Biochemist: The target is 4-hydroxybenzoyl-CoA thioesterase from Alicyclobacillus: MKSNTIRYRIRWGDTDAAGIVFYPNYFHWFDMATHEFFRSIGLTVTQLMDEGVVLPILNATSDFKMPLYYDDEVEVRSNISEVRNKSFRIDHVVVRGSDVTGLGSEWRAWVSRTGEKFAAEPIPDYVRELFGH

The starting antibody Fv, numbered sequentially along each chain, is: VH: EVQLQESGPGLVKPSETLSLTCTVSGFSVSNLRISWVRQPPGKGLEWLGVMKTDGSTYYNSVFKSRLTISKDNSKNQVSLKLSSVTAADTAVYYCARLQRIQPDGMYWGQGTLVTVSS VL: DIVLTQSPDSLAVSLGERATINCRASESLGDGESYNLHWFQQKPGQPPKLLIYRVKFRESGIPDRFSGSGSRTDFTLTISSLQAEDVAVYYCHQGAENLHTFGGGTKVEIK

The predicted pose of the binder on its target:
């Protein structure tokens, strides 16, 4: 199973009035982590877009386990957990030290530009291999 | 099926501008990344430059000062201009898609010989 | 600019024997396990034909005697059992950035 990890230090601007990370910022980290996952397998989002491939979100969820605070250091660990014909799921685990502080999941489509239209297309076999599936 | 076809004059005089057109069929050029590649007789392949899907271009540094690649979406064409040619520019010129992300593959045109001679 | 250096320039191999062609990049072609490094076969009077894409993936219709391997700067095309129809010039190609490069080519002949 292919995985990737990014590291992030919580900034003052990431927090809300209650003094903990504002929940939409988790989704910023998930998106960033997905981009870095694709970089780690040699299929950068820039390369995909230049070839007419985009990865729109079909569904995104998060479970918030523990609050995160200014200056906390976290890892976002990502892996492709499921691959369907034209879509895939990437999962994220947010950890602070040994603590799981949040979970994320994104369903994304494999979408190709054909002329002026976009259509979901089967994920190529070599991409499935790069995902570890 | 995507097809690429080069066209243009087969003979160009020294110091003039070489001008070629790549006509794309079976797919929209607005969604293709098209390179120009040449091969002098008896020699290897030389990449000249690329027209990207967003309309930006990148050129081989050796040719950058003389080279222009352009795109016409309404005619589904990518064009090459190489100025101030010499006999060293005699080659078979290809347009090609040289990147393989999608299963629709890579494609080469048939190539067209351009001779630079007085 | 990335330079691709192929070796050898020419190679003579007996029918049924292994042919090995090397391609070295002047700098790493990227991180991870996949690279925009491709192998083309060219016969006289024809445009190049894709054999192997992204280091190791065989194009549809290409016999499985053709294989590719390598990472970062060092890449190899292998023909496990040379056939008469494999006599050609072979090129590696990289597109790791917006600038593309071809190797100088390797002519494969029957010994």
């Amino acid at each position: 199973m292919k995985s990737n990890t990014i590291r992030y230090r919580i900034r003052w601007g990431d927090t809300d009035a209650a003094g903990i990370v504002f929940y939409p910022n988790y989704f910023h980290w998930f998106d960033m982590a997905t981009h870095e996952f694709f970089r780690s397998i040699g299929l950068t989002v820039t390369q995909l877009m230049d070839e007419g491939v985009v990865l729109p979100i079909l569904n995104a969820t998060s479970d918030f386990k523990m609050p995160l605070y200014y200056d906390d250091e976290v890892e976002v660990r990502s892996n492709i957990s499921e691959v369907r014909n034209k879509s895939f799921r990437i999962d994220h685990v947010v950890v602070r030290g040994s603590d799981v502080t949040g979970l994320g999941s994104e369903w994304r489509a494999w979408v190709s530009r054909t002329g002026e239209k976009f259509a979901a297309e089967p994920i190529p076999d070599y991409v499935r291999e790069l995902f570890g599936h | 099926e995507v097809q690429l076809q080069e066209s243009g004059p087969g003979l160009v005089k020294p110091s003039e501008t070489l001008s070629l057109t790549c006509t794309v069929s079976g797919f929209s050029v607005s969604n293709l990344r098209i390179s120009w590649v040449r091969q002098p007789p008896g020699k290897g392949l030389e990449w000249l430059g690329v027209m990207k899907t967003d309309g930006s271009t990148y050129y081989n540094s050796v040719f950058k000062s003389r080279l222009t690649i352009s795109k016409d979406n309404s005619k589904n064409q990518v064009s090459l201009k190489l100025s101030s040619v010499t006999a060293a520019d005699t080659a078979v010129y290809y347009c090609a898609r040289l990147q393989r992300i999608q299963p629709d593959g890579m494609y080469w045109g048939q190539g067209t010989l351009v001779t630079v001679s007085s | 600019d990335i330079v691709l250096t192929q070796s050898p320039d020419s190679l003579a191999v007996s029918l049924g024997e292994r042919a090995t062609i090397n391609c070295r990049a002047s700098e790493s072609l990227g991180d991870g396990e996949s690279y925009n490094l491709h192998w083309f076969q060219q016969k006289p009077g024809q445009p190049p034909k894709l054999l192997i894409y992204r280091v190791k993936f065989r194009e549809s219709g290409i016999p499985d005697r053709f294989s590719g391997s390598g990472s970062r700067t060092d890449f190899t095309l292998t023909i496990s059992s040379l056939q008469a129809e494999d006599v050609a010039v072979y090129y590696c190609h990289q597109g790791a950035e917006n600038l593309h490069t071809f190797g100088g080519g390797t002519k494969v002949e029957i010994k």

All structures and binding effects here are computed, not measured.

What does heavy-chain Gln102→Asp do in CDR-H3?

Structural biologist: The glutamine packs against target Val53 and hydrogen-bonds to Ser112 and the Glu51 backbone. The mutant ranks far worse, with no reliable pose. Aspartate is shorter, cannot donate those hydrogen bonds and brings negative charge near Glu51, any of which could matter.

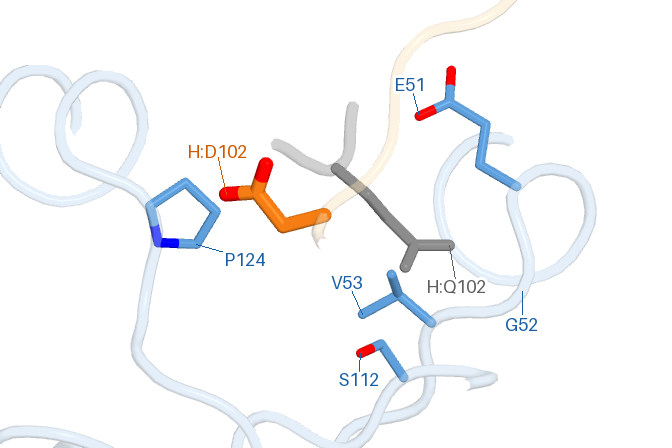
Heavy-chain Gln102→Asp near target Glu51, Val53 and Ser112, with the old side chain gray, the new one orange and target residues blue. Dashes in these pictures mark polar contacts in a single prediction; the text counts only contacts that most of the models share.

Biochemist: And next door, heavy-chain Ile101→Asp?

Structural biologist: Ile101 rests against target Leu48 and Glu51, and its backbone hydrogen-bonds to Tyr126. This also ranks far worse and cannot be placed confidently. A carboxylate probably suits neither the greasy leucine nor the acidic glutamate.

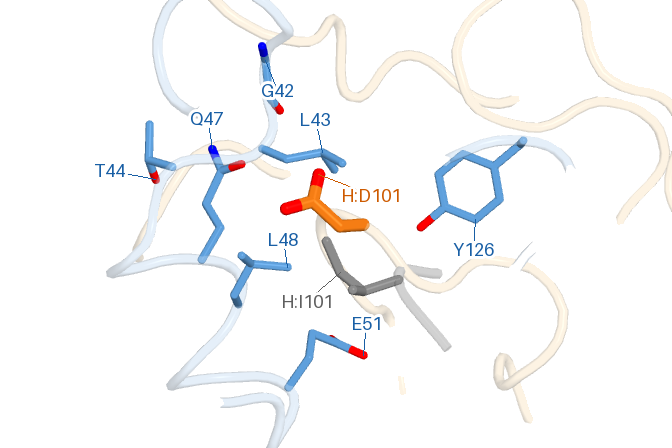
Heavy-chain Ile101→Asp laid onto the earlier pose, near target Leu48, Glu51 and Tyr126.

Biochemist: What about light-chain Ala96→Tyr in CDR-L3?

Structural biologist: The alanine only grazes target Gln47. The ranking is about the same. Tyrosine also just brushes Gln47, so its ring seems to find little to cover.

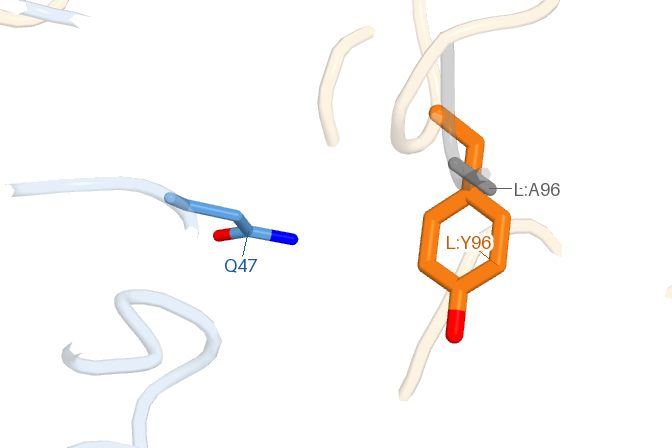
Light-chain Ala96→Tyr beside target Gln47.

Biochemist: Suppose we combine heavy-chain Asn31→Tyr and Gln99→Asp with light-chain Ser34→Ile.

Structural biologist: Asn31 packs against and hydrogen-bonds to target Arg113, Gln99 lies against Glu51, and Ser34 touches Leu130. The combination ranks worse, and its pose is uncertain. Repulsion between Asp99 and target Glu51 is plausible, but this mutant cannot separate the mutations.

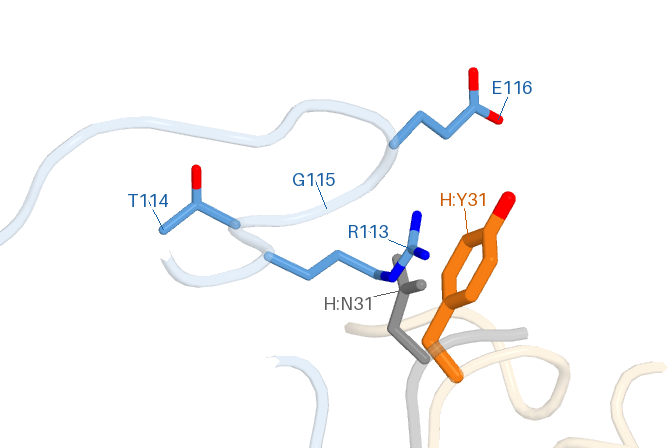
Heavy-chain Asn31→Tyr near target Arg113, Thr114 and Gly115.

Biochemist: Light-chain Asn36→Gln, in CDR-L1?

Structural biologist: Asn36 makes marginal contact with target Gln47. The mutant ranks level with the reference, still the starting design. The longer amide remains just as peripheral.

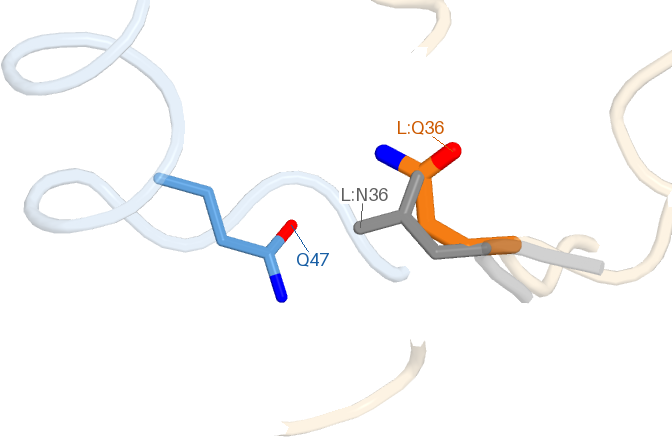
Light-chain Asn36→Gln beside target Gln47.

Biochemist: How does heavy-chain Ser28→Asn fare in CDR-H1?

Structural biologist: Ser28 has no lasting contact with the target, and the ranking holds. Asparagine makes none either. Elsewhere, heavy-chain Lys52 now meets target Asp50 and Ile101 meets Trp110, without evident benefit.

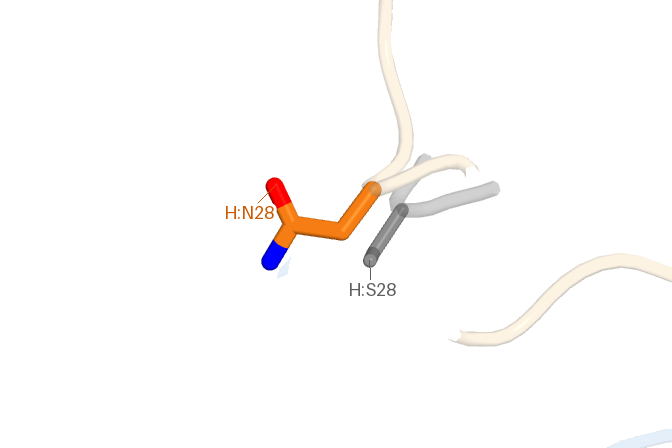
Heavy-chain Ser28→Asn, with the old binder laid onto the new pose and no target residue close enough to draw.

Biochemist: Take heavy-chain Gly105→Lys with light-chain Asp31→Asn and Ser34→Ile.

Structural biologist: Only Ser34 has a steady partner beforehand, target Leu130. This mutant ranks far better and becomes the reference, carrying all three mutations forward.

Lys105 forms a salt bridge with target Glu121, Ile34 packs against Ile41 and Leu130, and light-chain Asn31 stays clear. On the heavy chain, Arg33 gains a salt bridge to target Glu51, Gln99 hydrogen-bonds to that residue's backbone, and Lys52 touches Asp50. A more positive binder facing an acidic surface, plus added hydrophobic contact, could explain the gain, though no mutation can be credited alone.

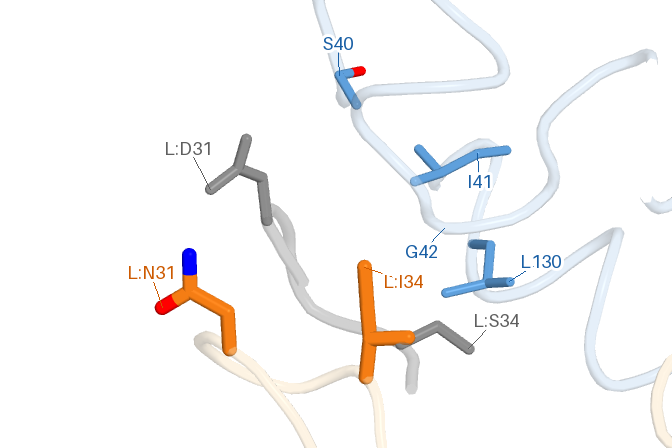
Light-chain Ser34→Ile and Asp31→Asn, with target Ile41, Gly42 and Leu130.

Biochemist: What does heavy-chain Asn31→Tyr do by itself?

Structural biologist: In the new reference, Asn31 leans on target Arg113. The mutant ranks about the same. Tyrosine keeps that packing, while heavy-chain Gln99 loses its bond to the target Glu51 backbone. This tolerance adds to the suspicion that Asp99 caused the earlier setback, although the backgrounds differ.

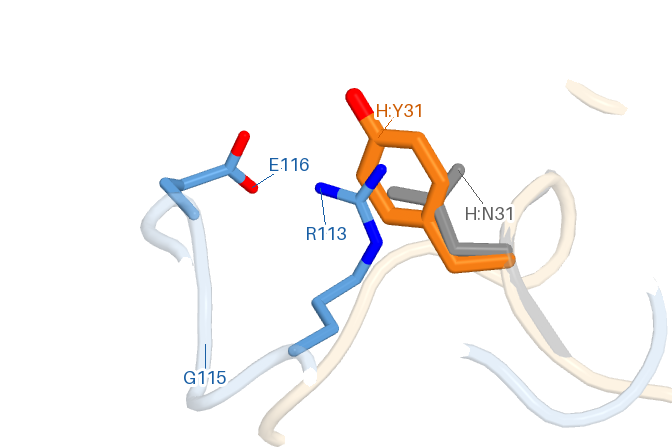
Heavy-chain Asn31→Tyr with target Arg113, Gly115 and Glu116.

Biochemist: Now heavy-chain Arg33→Leu and Lys105→Ser, with light-chain Phe57→Val?

Structural biologist: Arg33 forms salt bridges with target Asp50 and Glu51, and Lys105 with Glu121. Phe57, in CDR-L2, covers Asp125, Tyr126 and Glu129. Together, the mutations rank far worse.

Leu33 merely packs on target Asp50, Ser105 skims Glu51, and Val57 keeps only Tyr126. Heavy-chain Thr53 also loses its hydrogen bonds to Asp50. New polar contacts, including a salt bridge from heavy-chain Lys52 to Asp50, do not compensate. Lost charge pairing and lost aromatic surface may both contribute.

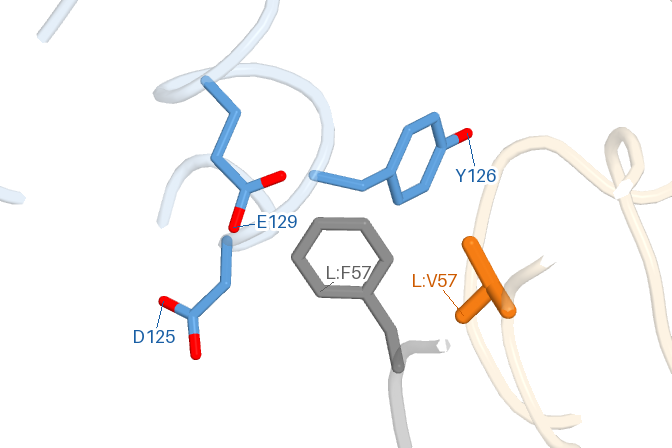
Light-chain Phe57→Val with target Asp125, Tyr126 and Glu129.

Biochemist: And light-chain Glu33→Asp?

Structural biologist: This CDR-L1 glutamate has no steady target partner. The ranking is essentially unchanged. Aspartate does form a salt bridge with target Lys2, but an exposed pair near a chain end may be worth little.

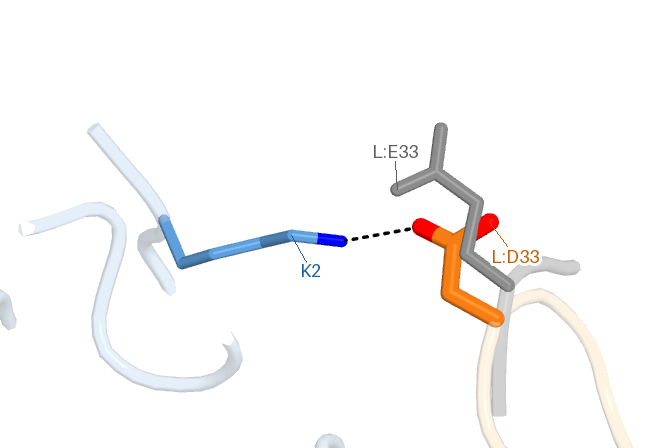
Light-chain Glu33→Asp beside target Lys2.

Biochemist: What happens with heavy-chain Asn31→His?

Structural biologist: Asn31 packs against target Arg113, and the mutant ranks alongside the reference. Histidine packs there too and adds a hydrogen bond, while heavy-chain Arg100 bonds to the target Gly42 backbone. Such bonds may only replace ones made with water.

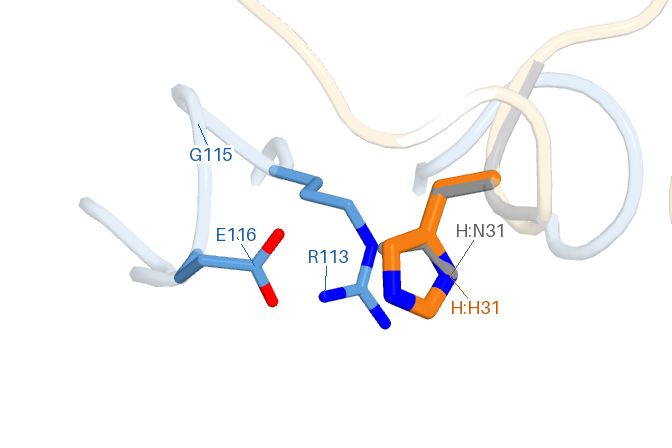
Heavy-chain Asn31→His with target Arg113, Gly115 and Glu116.

Biochemist: Consider Asn31→Thr, Arg33→Ser and Ile101→Leu, all heavy-chain.

Structural biologist: Asn31 touches target Arg113, and Arg33 pairs with Asp50 and Glu51. Ile101 nestles among Leu43, Gln47, Leu48, Glu51 and Trp110, with backbone hydrogen bonds to Glu51 and Tyr126. The result ranks far worse, and no dependable pose emerges. Removing Arg33 is again a suspect, but leucine's different branching might also fit the pocket poorly.

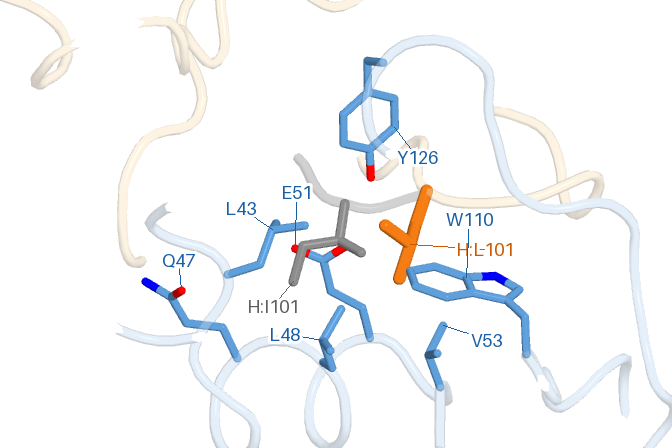
Heavy-chain Ile101→Leu among target Leu43, Leu48, Trp110 and Tyr126.

Biochemist: Heavy-chain Arg97→Lys, at the base of CDR-H3?

Structural biologist: Arg97 forms a salt bridge with target Glu51 in the starting design, but scarcely reaches it in the reference. The ranking stays about level. Lysine keeps the charge and makes no steady contact, so there was apparently little to lose.

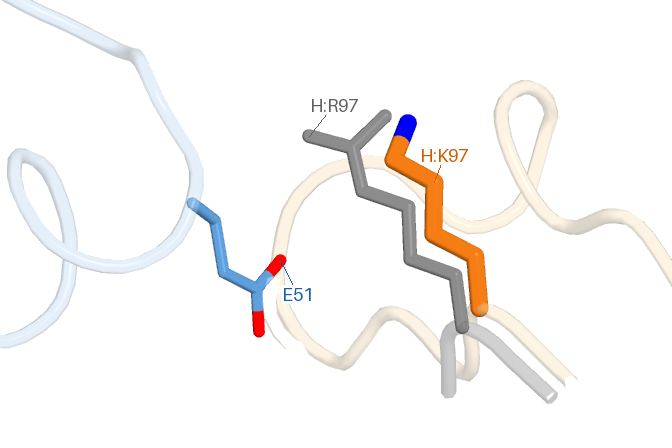
Heavy-chain Arg97→Lys near target Glu51.

Biochemist: And heavy-chain Asn31→Thr alone?

Structural biologist: The asparagine sits against target Arg113. This mutant ranks much like the reference. Threonine touches Gly115 instead, while heavy-chain Phe27 leaves target Arg113 and Arg33 packs on Asp50. The earlier triple's drop therefore more likely involves Ser33, Leu101 or both.

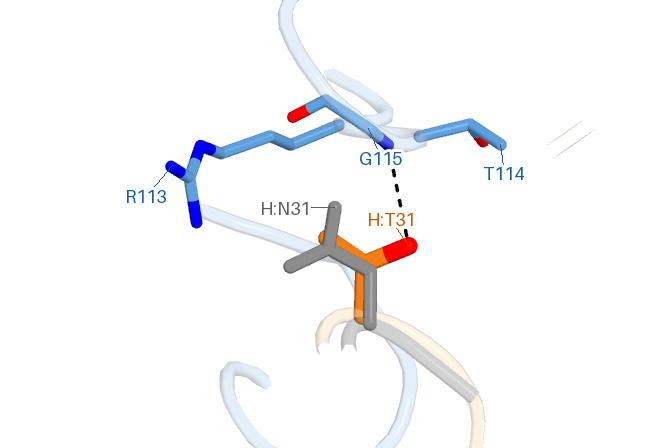
Heavy-chain Asn31→Thr with target Arg113, Thr114 and Gly115.

Biochemist: How about light-chain Phe57→Tyr?

Structural biologist: The ring lies across target Asp125, Tyr126 and Glu129. There is no real change in ranking. Tyrosine still packs on Asp125 and Tyr126 and hydrogen-bonds to Glu129, so either ring seems to serve.

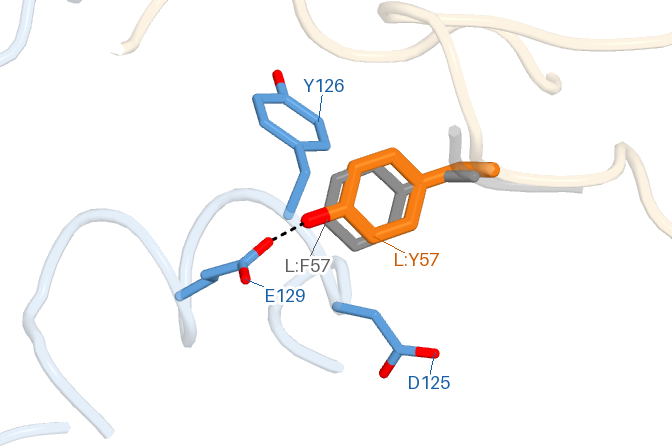
Light-chain Phe57→Tyr with target Asp125, Tyr126 and Glu129.

Biochemist: Light-chain Ile34→Leu?

Structural biologist: Ile34 contacts target Ile41 and Leu130. The two designs rank about equally. Leucine keeps Leu130 and trades Ile41 for Tyr126 and Glu129, while heavy-chain Gln102 regains its bond to the target Glu51 backbone. This patch appears to accept either hydrophobic shape.

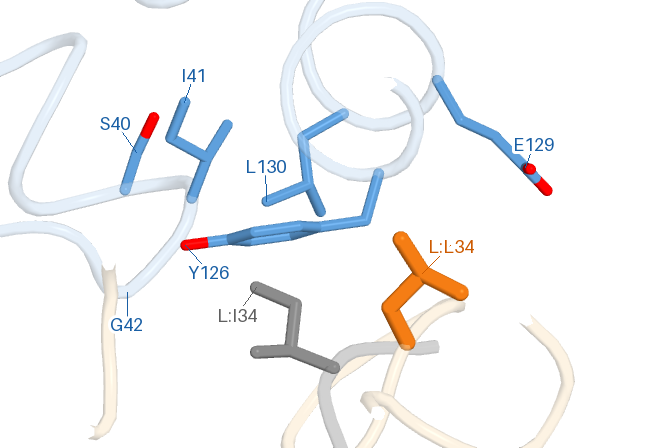
Light-chain Ile34→Leu with target Ile41, Tyr126, Glu129 and Leu130.

Biochemist: What about heavy-chain Gln99→Asn?

Structural biologist: Gln99 packs against target Glu51 and hydrogen-bonds to its backbone. The mutant ranks better and becomes the reference.

Asparagine preserves both interactions. Heavy-chain Arg100 gains a salt bridge with target Glu51, and light-chain Ile34 reaches Glu129. However, Arg100 loses its hydrogen bond to Gln47, and both it and Ile101 lose backbone bonds to Glu51. The shorter amide may let CDR-H3 settle into better charge pairing, though these mixed changes do not establish the cause.

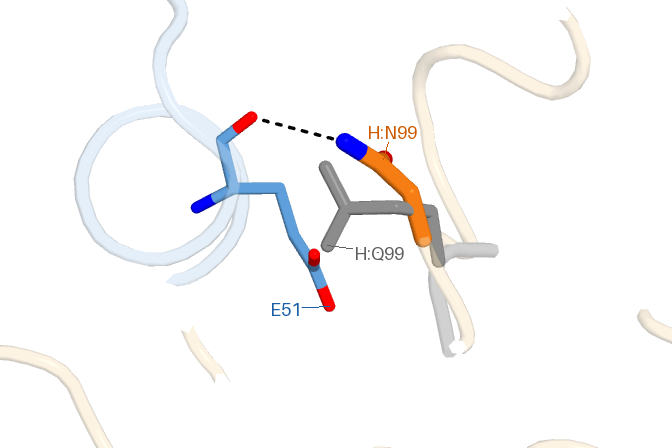
Heavy-chain Gln99→Asn beside target Glu51.

Biochemist: Which design is best overall?

Structural biologist: That one, with heavy-chain Gln99→Asn and Gly105→Lys and light-chain Asp31→Asn and Ser34→Ile. It ranks far better than the start, and its predicted interface is moderately confident.

Its sequence is: VH: EVQLQESGPGLVKPSETLSLTCTVSGFSVSNLRISWVRQPPGKGLEWLGVMKTDGSTYYNSVFKSRLTISKDNSKNQVSLKLSSVTAADTAVYYCARLNRIQPDKMYWGQGTLVTVSS VL: DIVLTQSPDSLAVSLGERATINCRASESLGNGEIYNLHWFQQKPGQPPKLLIYRVKFRESGIPDRFSGSGSRTDFTLTISSLQAEDVAVYYCHQGAENLHTFGGGTKVEIK

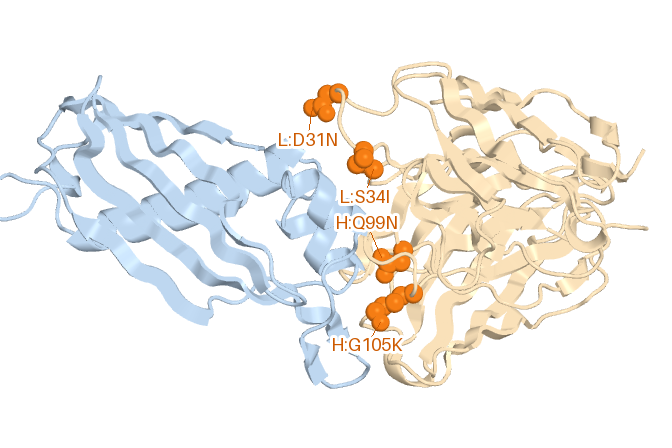
The whole final complex, with the target pale blue, the binder pale orange and side chains that differ from the start as orange spheres.

Biochemist: So what does this target want from a binder?

Structural biologist: The predictions favor positive charge facing its acidic residues: heavy-chain Arg33 and Arg100 at target Asp50 and Glu51, heavy-chain Lys105 at Glu121, and light-chain Lys56 at Glu129. In CDR-H3, they favor hydrophobic Ile101 against target Leu48 and Trp110, flanked by neutral amides, Asn99 at Glu51 and Gln102 at Val53 and Ser112.

Around the target helix bearing Tyr126 and Leu130, they favor light-chain packing, with an aromatic ring at 57, supported by Tyr53 and Arg54, and isoleucine or leucine at 34. Heavy-chain 31 is permissive, and the peripheral mutations offer little.

They argue against aspartate at heavy-chain 101 or 102, and probably 99. Removing heavy-chain Arg33 or Lys105, or shrinking light-chain Phe57, also looks risky, though that evidence comes only from combined mutations.